User: This site on a Streptomycetaceae integrase mixes exposed aromatic and aliphatic side chains with polar and positively charged ones. How does a 94-residue minibinder cover the greasy parts while accommodating their neighbors?

Target: MPYAFPDDLLQAQRDWYAAYQQLATTENPSQTTVLRRTLQRLSVRITTHPYWTSIPGHAPAARMALKQQAWEPEQQRWPEEAGS

Starting binder: SDEEEIRELLDLNKELIRGLRRALRAGDKELFKKLAARKRKNIIRILKIGIRMVKAGKASEEIKTELYFVIQEIDQLPDPEIQALQEELLKALQ

This is the structural model for those sequences.
Amino acid sequence: MPYAFPDDLLQAQRDWYAAYQQLATTENPSQTTVLRRTLQRLSVRITTHPYWTSIPGHAPAARMALKQQAWEPEQQRWPEEAGS
Amino acid sequence: SDEEEIRELLDLNKELIRGLRRALRAGDKELFKKLAARKRKNIIRILKIGIRMVKAGKASEEIKTELYFVIQEIDQLPDPEIQALQEELLKALQ
Repeated sequence: MPYAFPDDLLQAQRDWYAAYQQLATTENPSQTTVLRRTLQRLSVRITTHPYWTSIPGHAPAARMALKQQAWEPEQQRWPEEAGS
Repeated sequence: SDEEEIRELLDLNKELIRGLRRALRAGDKELFKKLAARKRKNIIRILKIGIRMVKAGKASEEIKTELYFVIQEIDQLPDPEIQALQEELLKALQ
């Protein structure tokens, strides 16, 4: 049932969330411009990733699962990498 | 024009993102619900205009890139209209 997303896709989604959070809190116009460009590039990379061609249709359930998996606290994955 | 309207709506979407974050941090449930309803209406309008522009070959690369952002931002909510529009836009962008 859980999807096994490629590492680059999962990382791109995590980077997207980090940039999205910064965009939501910043009031600096220069940073806003950089974050917009970052979000745009990541959005294209995620949406057009080759992984999706391996899933039937437009894969709405898989796209939601990617967001849910990338949303999990970084520390939850960090304990796994720290040799738990 | 479609281009002027969609640019205004995309700018409003960015302000609504900020407003939703502030309401969430403040614990202001009523403001959050109000802003979420406005964002939903705004997204539907963006998607409809974006589909028309892409199918007509009138969407610039900048507009297409913004539409990819909106597609990525949309939660997969149980909203048949948003889901159908998102799928139609993805198809048009191929």

Reply: We can compare each variant with the parent, the best design so far. All effects on binding described here come from structure prediction, not from laboratory experiments.

User: The first trial is Glu87Lys in binder helix 4, where the glutamate grazes target Pro60. What happens?

Reply: It is predicted to destabilize the complex greatly, leaving no reliable pose. Added positive charge may suit this basic surface poorly, though the slight original contact explains little.

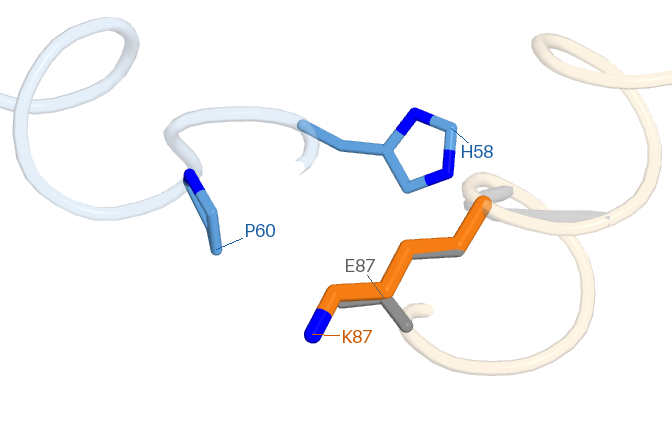
Glu87Lys is overlaid on the parent's pose, with the old side chain gray, the new one orange, and target His58 and Pro60 blue. The close-ups each come from a single predicted structure, whose polar contacts are dashed; the description keeps to bonds found in a majority of the models.

User: And Leu90Ser? This helix 4 leucine brushes target Thr47 and Arg63.

Reply: The predicted effect is negative, and the binder's placement becomes uncertain. Leucine may support the binder's own fold better than small, polar serine.

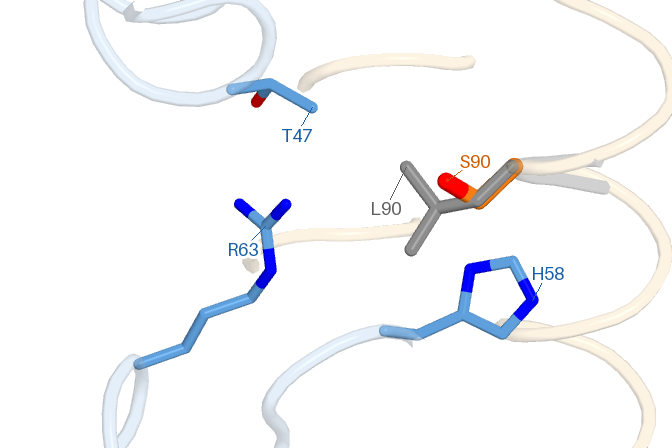
Leu90Ser is overlaid on the parent's pose near target Thr47, His58 and Arg63.

User: In helix 3, binder Gln72 hydrogen-bonds to target Gln13, lies against Trp16, Ser43 and Ile46, and bonds to Lys67 through its backbone. What about Gln72Asp?

Reply: Strong destabilization is predicted, with no dependable pose. Aspartate is probably too short for Gln13, and its charge costly to bury.

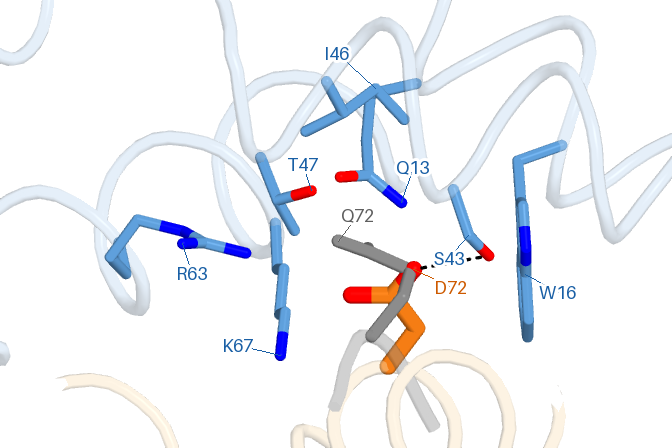
Gln72Asp appears with target Gln13, Trp16, Ser43, Ile46 and Lys67.

User: Lys91Val replaces a helix 4 residue with no lasting target contact. Does it matter?

Reply: The predicted effect is neutral. Valine reaches target His58, but the starting design remains the parent.

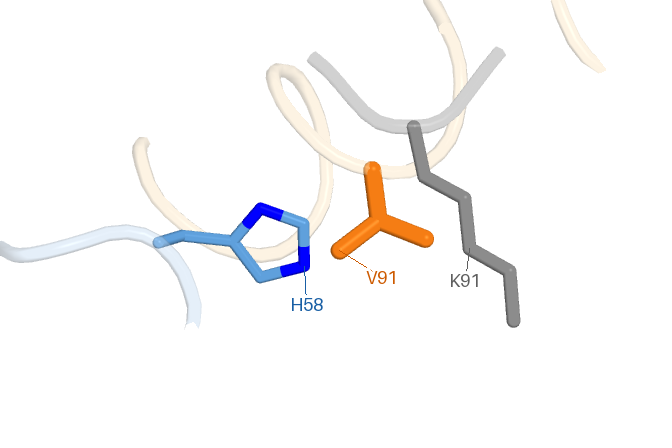
Lys91Val is shown beside target His58.

User: What of Gln76Gly, in the loop after helix 3, where glutamine rests on target Met64?

Reply: This is predicted to stabilize the complex and is carried forward. Glycine only skims Met64, while binder Arg18 gains hydrogen bonds to target Thr32 and the backbones of Leu23 and Thr26. A more flexible loop may let helix 1 settle better.

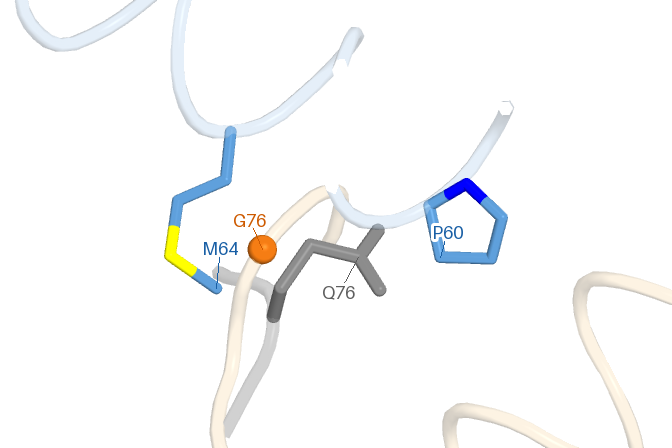
Gln76Gly is shown with target Pro60 and Met64.

User: Next come Arg21His and Tyr68Leu together. The helix 1 arginine touches target Ala24 and Thr25; the helix 3 tyrosine covers target Ser43, Val44, Thr47 and Thr48.

Reply: The predicted effect is strongly negative, with no trustworthy pose. Losing the broad aromatic ring is a plausible cause, but neither mutation is isolated.

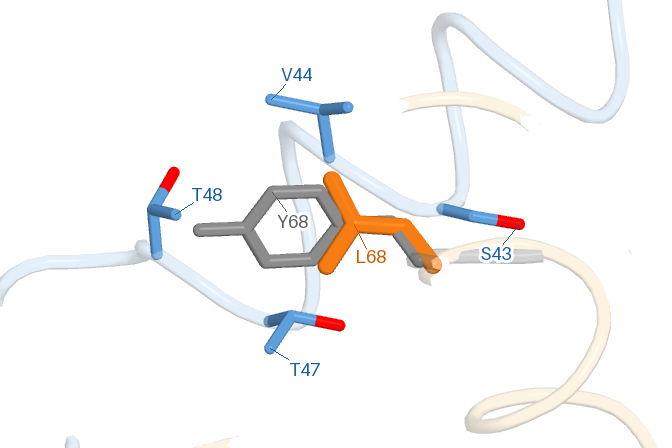
Tyr68Leu is overlaid on the parent's pose against target Ser43, Val44, Thr47 and Thr48.

User: In helix 1, binder Lys14 lies against target Arg36, another positive charge. How does Lys14Asp fare?

Reply: Its predicted effect is positive, making this the new parent. Aspartate keeps the packing and forms a salt bridge with Arg36. Either that attraction or relief from repulsion could be responsible. Binder Phe69 also gains contact with target Gln40.

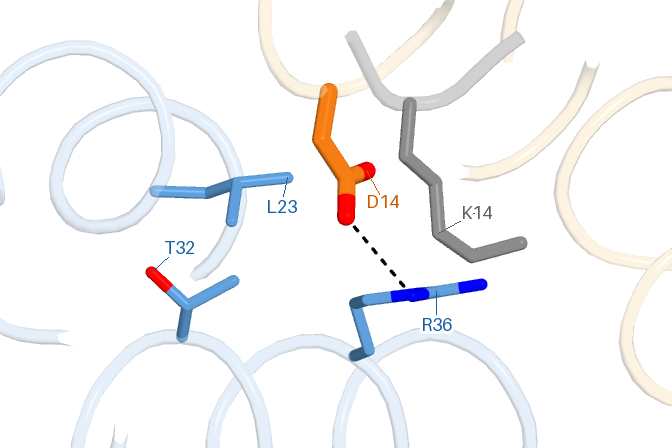
Lys14Asp appears with target Leu23, Thr32 and Arg36.

User: That helix 3 phenylalanine now touches target Trp16, Tyr20, Leu39 and Gln40. What does Phe69Ala do?

Reply: It is predicted to destabilize the complex. Alanine retains only Gln40, presumably leaving the hydrophobic patch poorly covered, so phenylalanine stays.

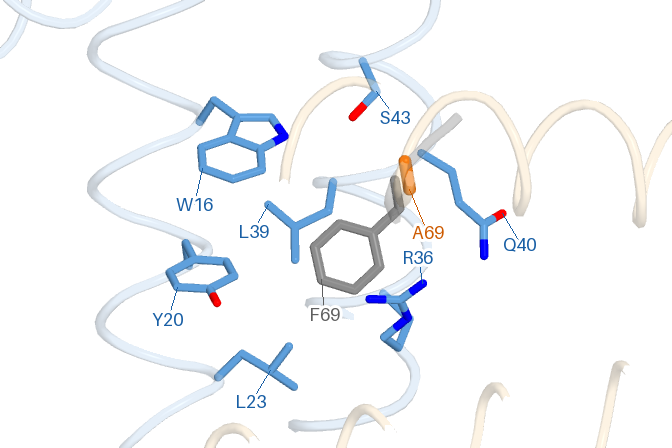
Phe69Ala is shown among target Trp16, Tyr20, Leu39 and Gln40.

User: How about Arg21Lys with Thr65Ile? The arginine contacts target Ala24 and Thr25; the helix 3 threonine touches target Gln40 and Val44, hydrogen-bonding to Gln40.

Reply: Together they have a negative predicted effect. Both keep their packing partners, but the Gln40 hydrogen bond disappears, as does binder Arg18's bond to target Thr32. Those losses may contribute, though the blame cannot be assigned to either mutation.

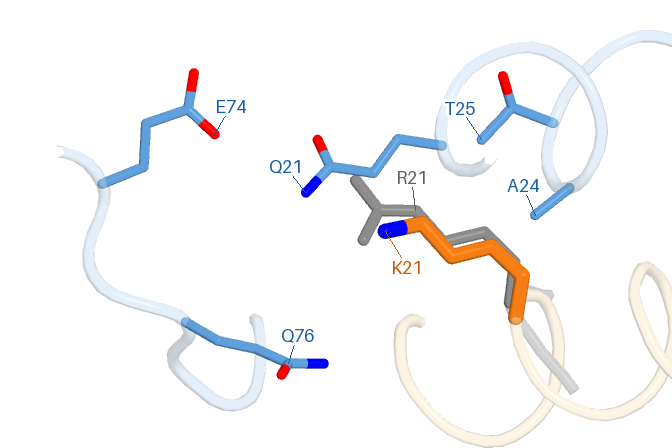
Arg21Lys is shown near target Gln21, Ala24 and Thr25.

User: And Leu77Pro, at a loop position without a consistent target partner?

Reply: Predicted stability is essentially unchanged, so leucine stays. Proline finds no steady partner either, but the pose shifts. Binder Lys39 gains a hydrogen bond to target Tyr20 while some packing against target Gln40 is lost, so gains and losses may cancel.

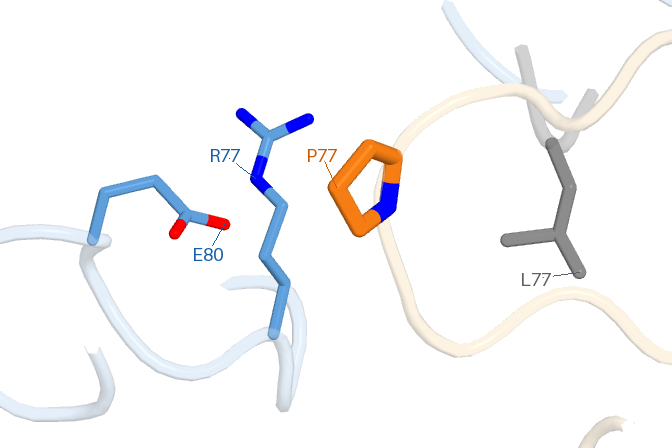
Leu77Pro appears near target Arg77 and Glu80, with the parent overlaid on the new pose.

User: Arg18Lys and Arg21Ala both alter helix 1. Both arginines touch target Ala24; the first also hydrogen-bonds to target Thr32, and the second touches Thr25. What follows?

Reply: The pair is predicted to stabilize the complex and joins the parent. Lys18 keeps the Ala24 and Thr32 contacts and bonds to the backbones of target Leu23 and Thr26, while Ala21 retains Ala24. Binder Asp75 gains a salt bridge to target Lys67, though two backbone bonds to that lysine vanish. Smaller side chains may fit more closely here, but the credit belongs to the pair.

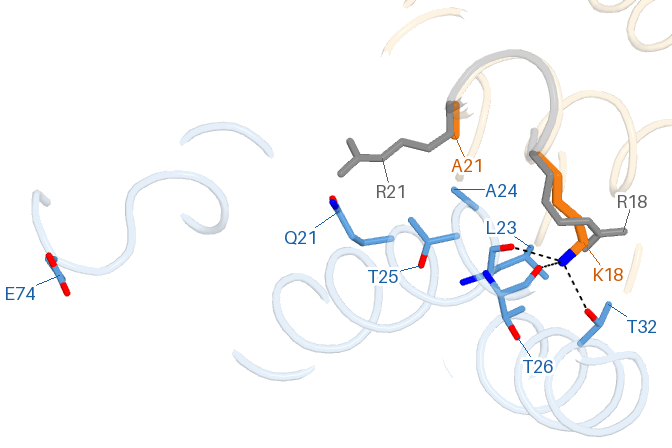
Arg18Lys and Arg21Ala appear with target Leu23, Ala24, Thr25, Thr26 and Thr32.

User: What about Ile74Val, at the end of helix 3? The isoleucine currently has no persistent target contact.

Reply: No appreciable change is predicted, and the parent stands. Valine also stays off the target, probably making this trim unimportant.

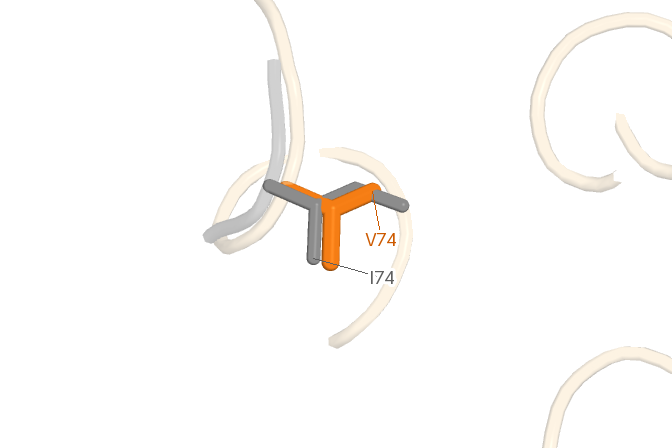
Ile74Val is shown with no target residue close enough to draw.

User: Asp14Ile replaces the salt-bridge partner of target Arg36. What is the result?

Reply: The predicted effect is neutral, so aspartate stays. Isoleucine lies against target Leu23 and Arg36. This suggests that removing lysine's repulsion is what counts, or that hydrophobic packing can substitute for the bridge.

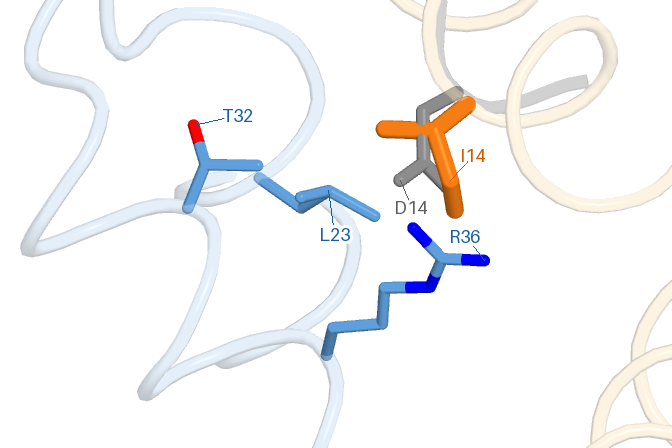
Asp14Ile is shown with target Leu23, Thr32 and Arg36.

User: In helix 1, binder Arg22 forms a salt bridge with target Glu27, and binder Arg25 grazes target Ala24 and Thr25. What do Arg22Asn and Arg25Val do together?

Reply: They are predicted to destabilize the complex. Neither replacement holds a target contact, and binder Asp75 loses a salt bridge with target Arg63. Lost charge pairing is a likely reason, although the mutations are not separated.

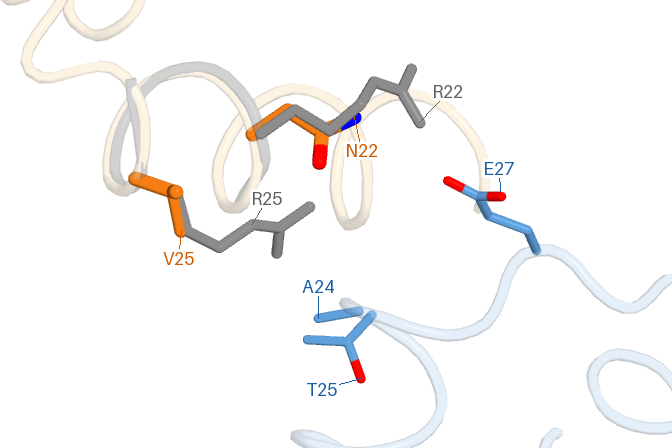
Arg22Asn and Arg25Val appear beside target Ala24, Thr25 and Glu27.

User: And Gln86Val in helix 4, where glutamine lightly touches target Arg63?

Reply: Predicted stability stays level, leaving the parent in place. Valine also just brushes Arg63. A new salt bridge from binder Glu87 to target Arg63 may offset one lost between binder Asp75 and target Lys67.

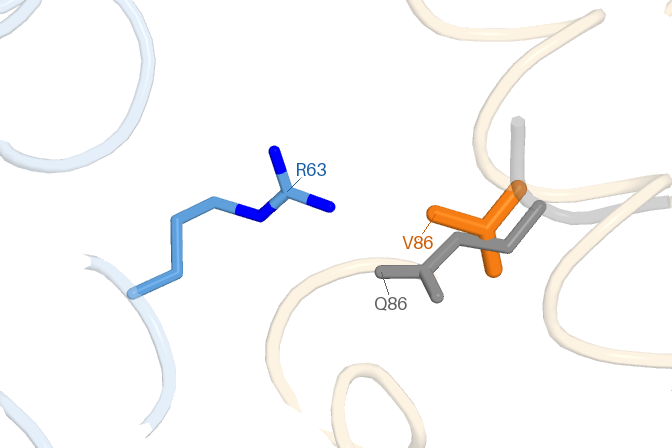
Gln86Val is shown next to target Arg63.

User: Suppose Asp14Ile, Thr65Leu and Gln86Val come together. The aspartate pairs with target Arg36, the threonine bonds to target Gln40 and touches Val44, and the glutamine skims target Arg63.

Reply: The predicted effect is positive, and all three are kept. On the target, the isoleucine contacts Leu23 and Arg36, the leucine rests against Gln40, and the valine grazes His58. Binder Gln72 regains hydrogen bonds to target Gln13 and Lys67. Since the other two mutations are neutral alone, Thr65Leu may drive the gain, but it could need the combination.

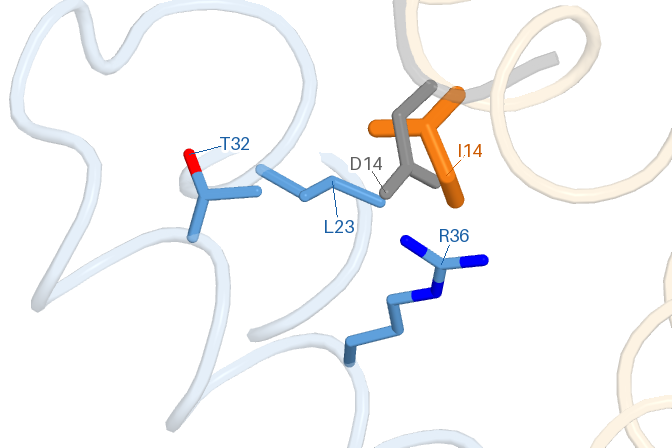
Asp14Ile, one of the three mutations, appears with target Leu23, Thr32 and Arg36.

User: What about Gln72Tyr? The glutamine again bonds to target Gln13 and Lys67 and touches Trp16, Ser43 and Ile46.

Reply: Destabilization is predicted, so glutamine stays. Tyrosine keeps both hydrogen bonds and adds packing against Gln13 and Lys67, but loses Ser43. The contacts do not clearly explain the result; the ring may be too bulky.

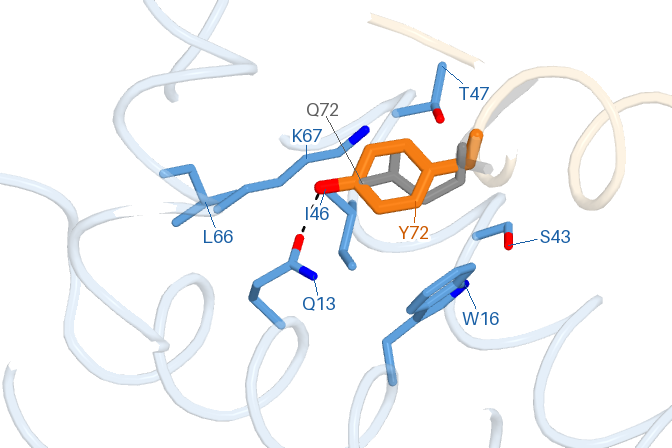
Gln72Tyr is shown among target Gln13, Trp16, Ser43, Ile46 and Lys67.

User: Which design ranks highest overall?

Reply: The one carrying Lys14Ile, Arg18Lys, Arg21Ala, Thr65Leu, Gln76Gly and Gln86Val. It is predicted to form a far more stable complex than the start, with a confidently modelled interface.

Its sequence: SDEEEIRELLDLNIELIKGLARALRAGDKELFKKLAARKRKNIIRILKIGIRMVKAGKASEEIKLELYFVIQEIDGLPDPEIQALVEELLKALQ

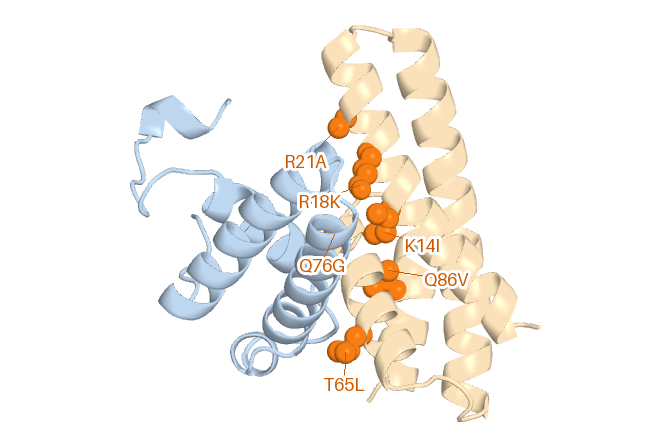
The whole complex shows the target pale blue, the binder pale orange, and side chains differing from the start as orange spheres.

User: So what does this target want from a binder?

Reply: The predictions favor a helix 3 with aromatic Phe69 against target Trp16, Tyr20 and Leu39, and neutral Gln72 reaching target Gln13. Binder Tyr68 probably matters too, covering target Val44 and its neighbors. Binder Glu66 and Glu73, never varied, supply polar contacts to target Arg36 and Tyr20, respectively.

On helix 1, they favor an acidic or hydrophobic residue at 14, lysine at 18 together with alanine at 21, and keeping the arginines at 22 and 25. Glycine suits loop position 76, and leucine suits 65 in combination. They disfavor positive charge at binder positions 14 and 87, alanine at 69, serine at 90, and aspartate or tyrosine at 72.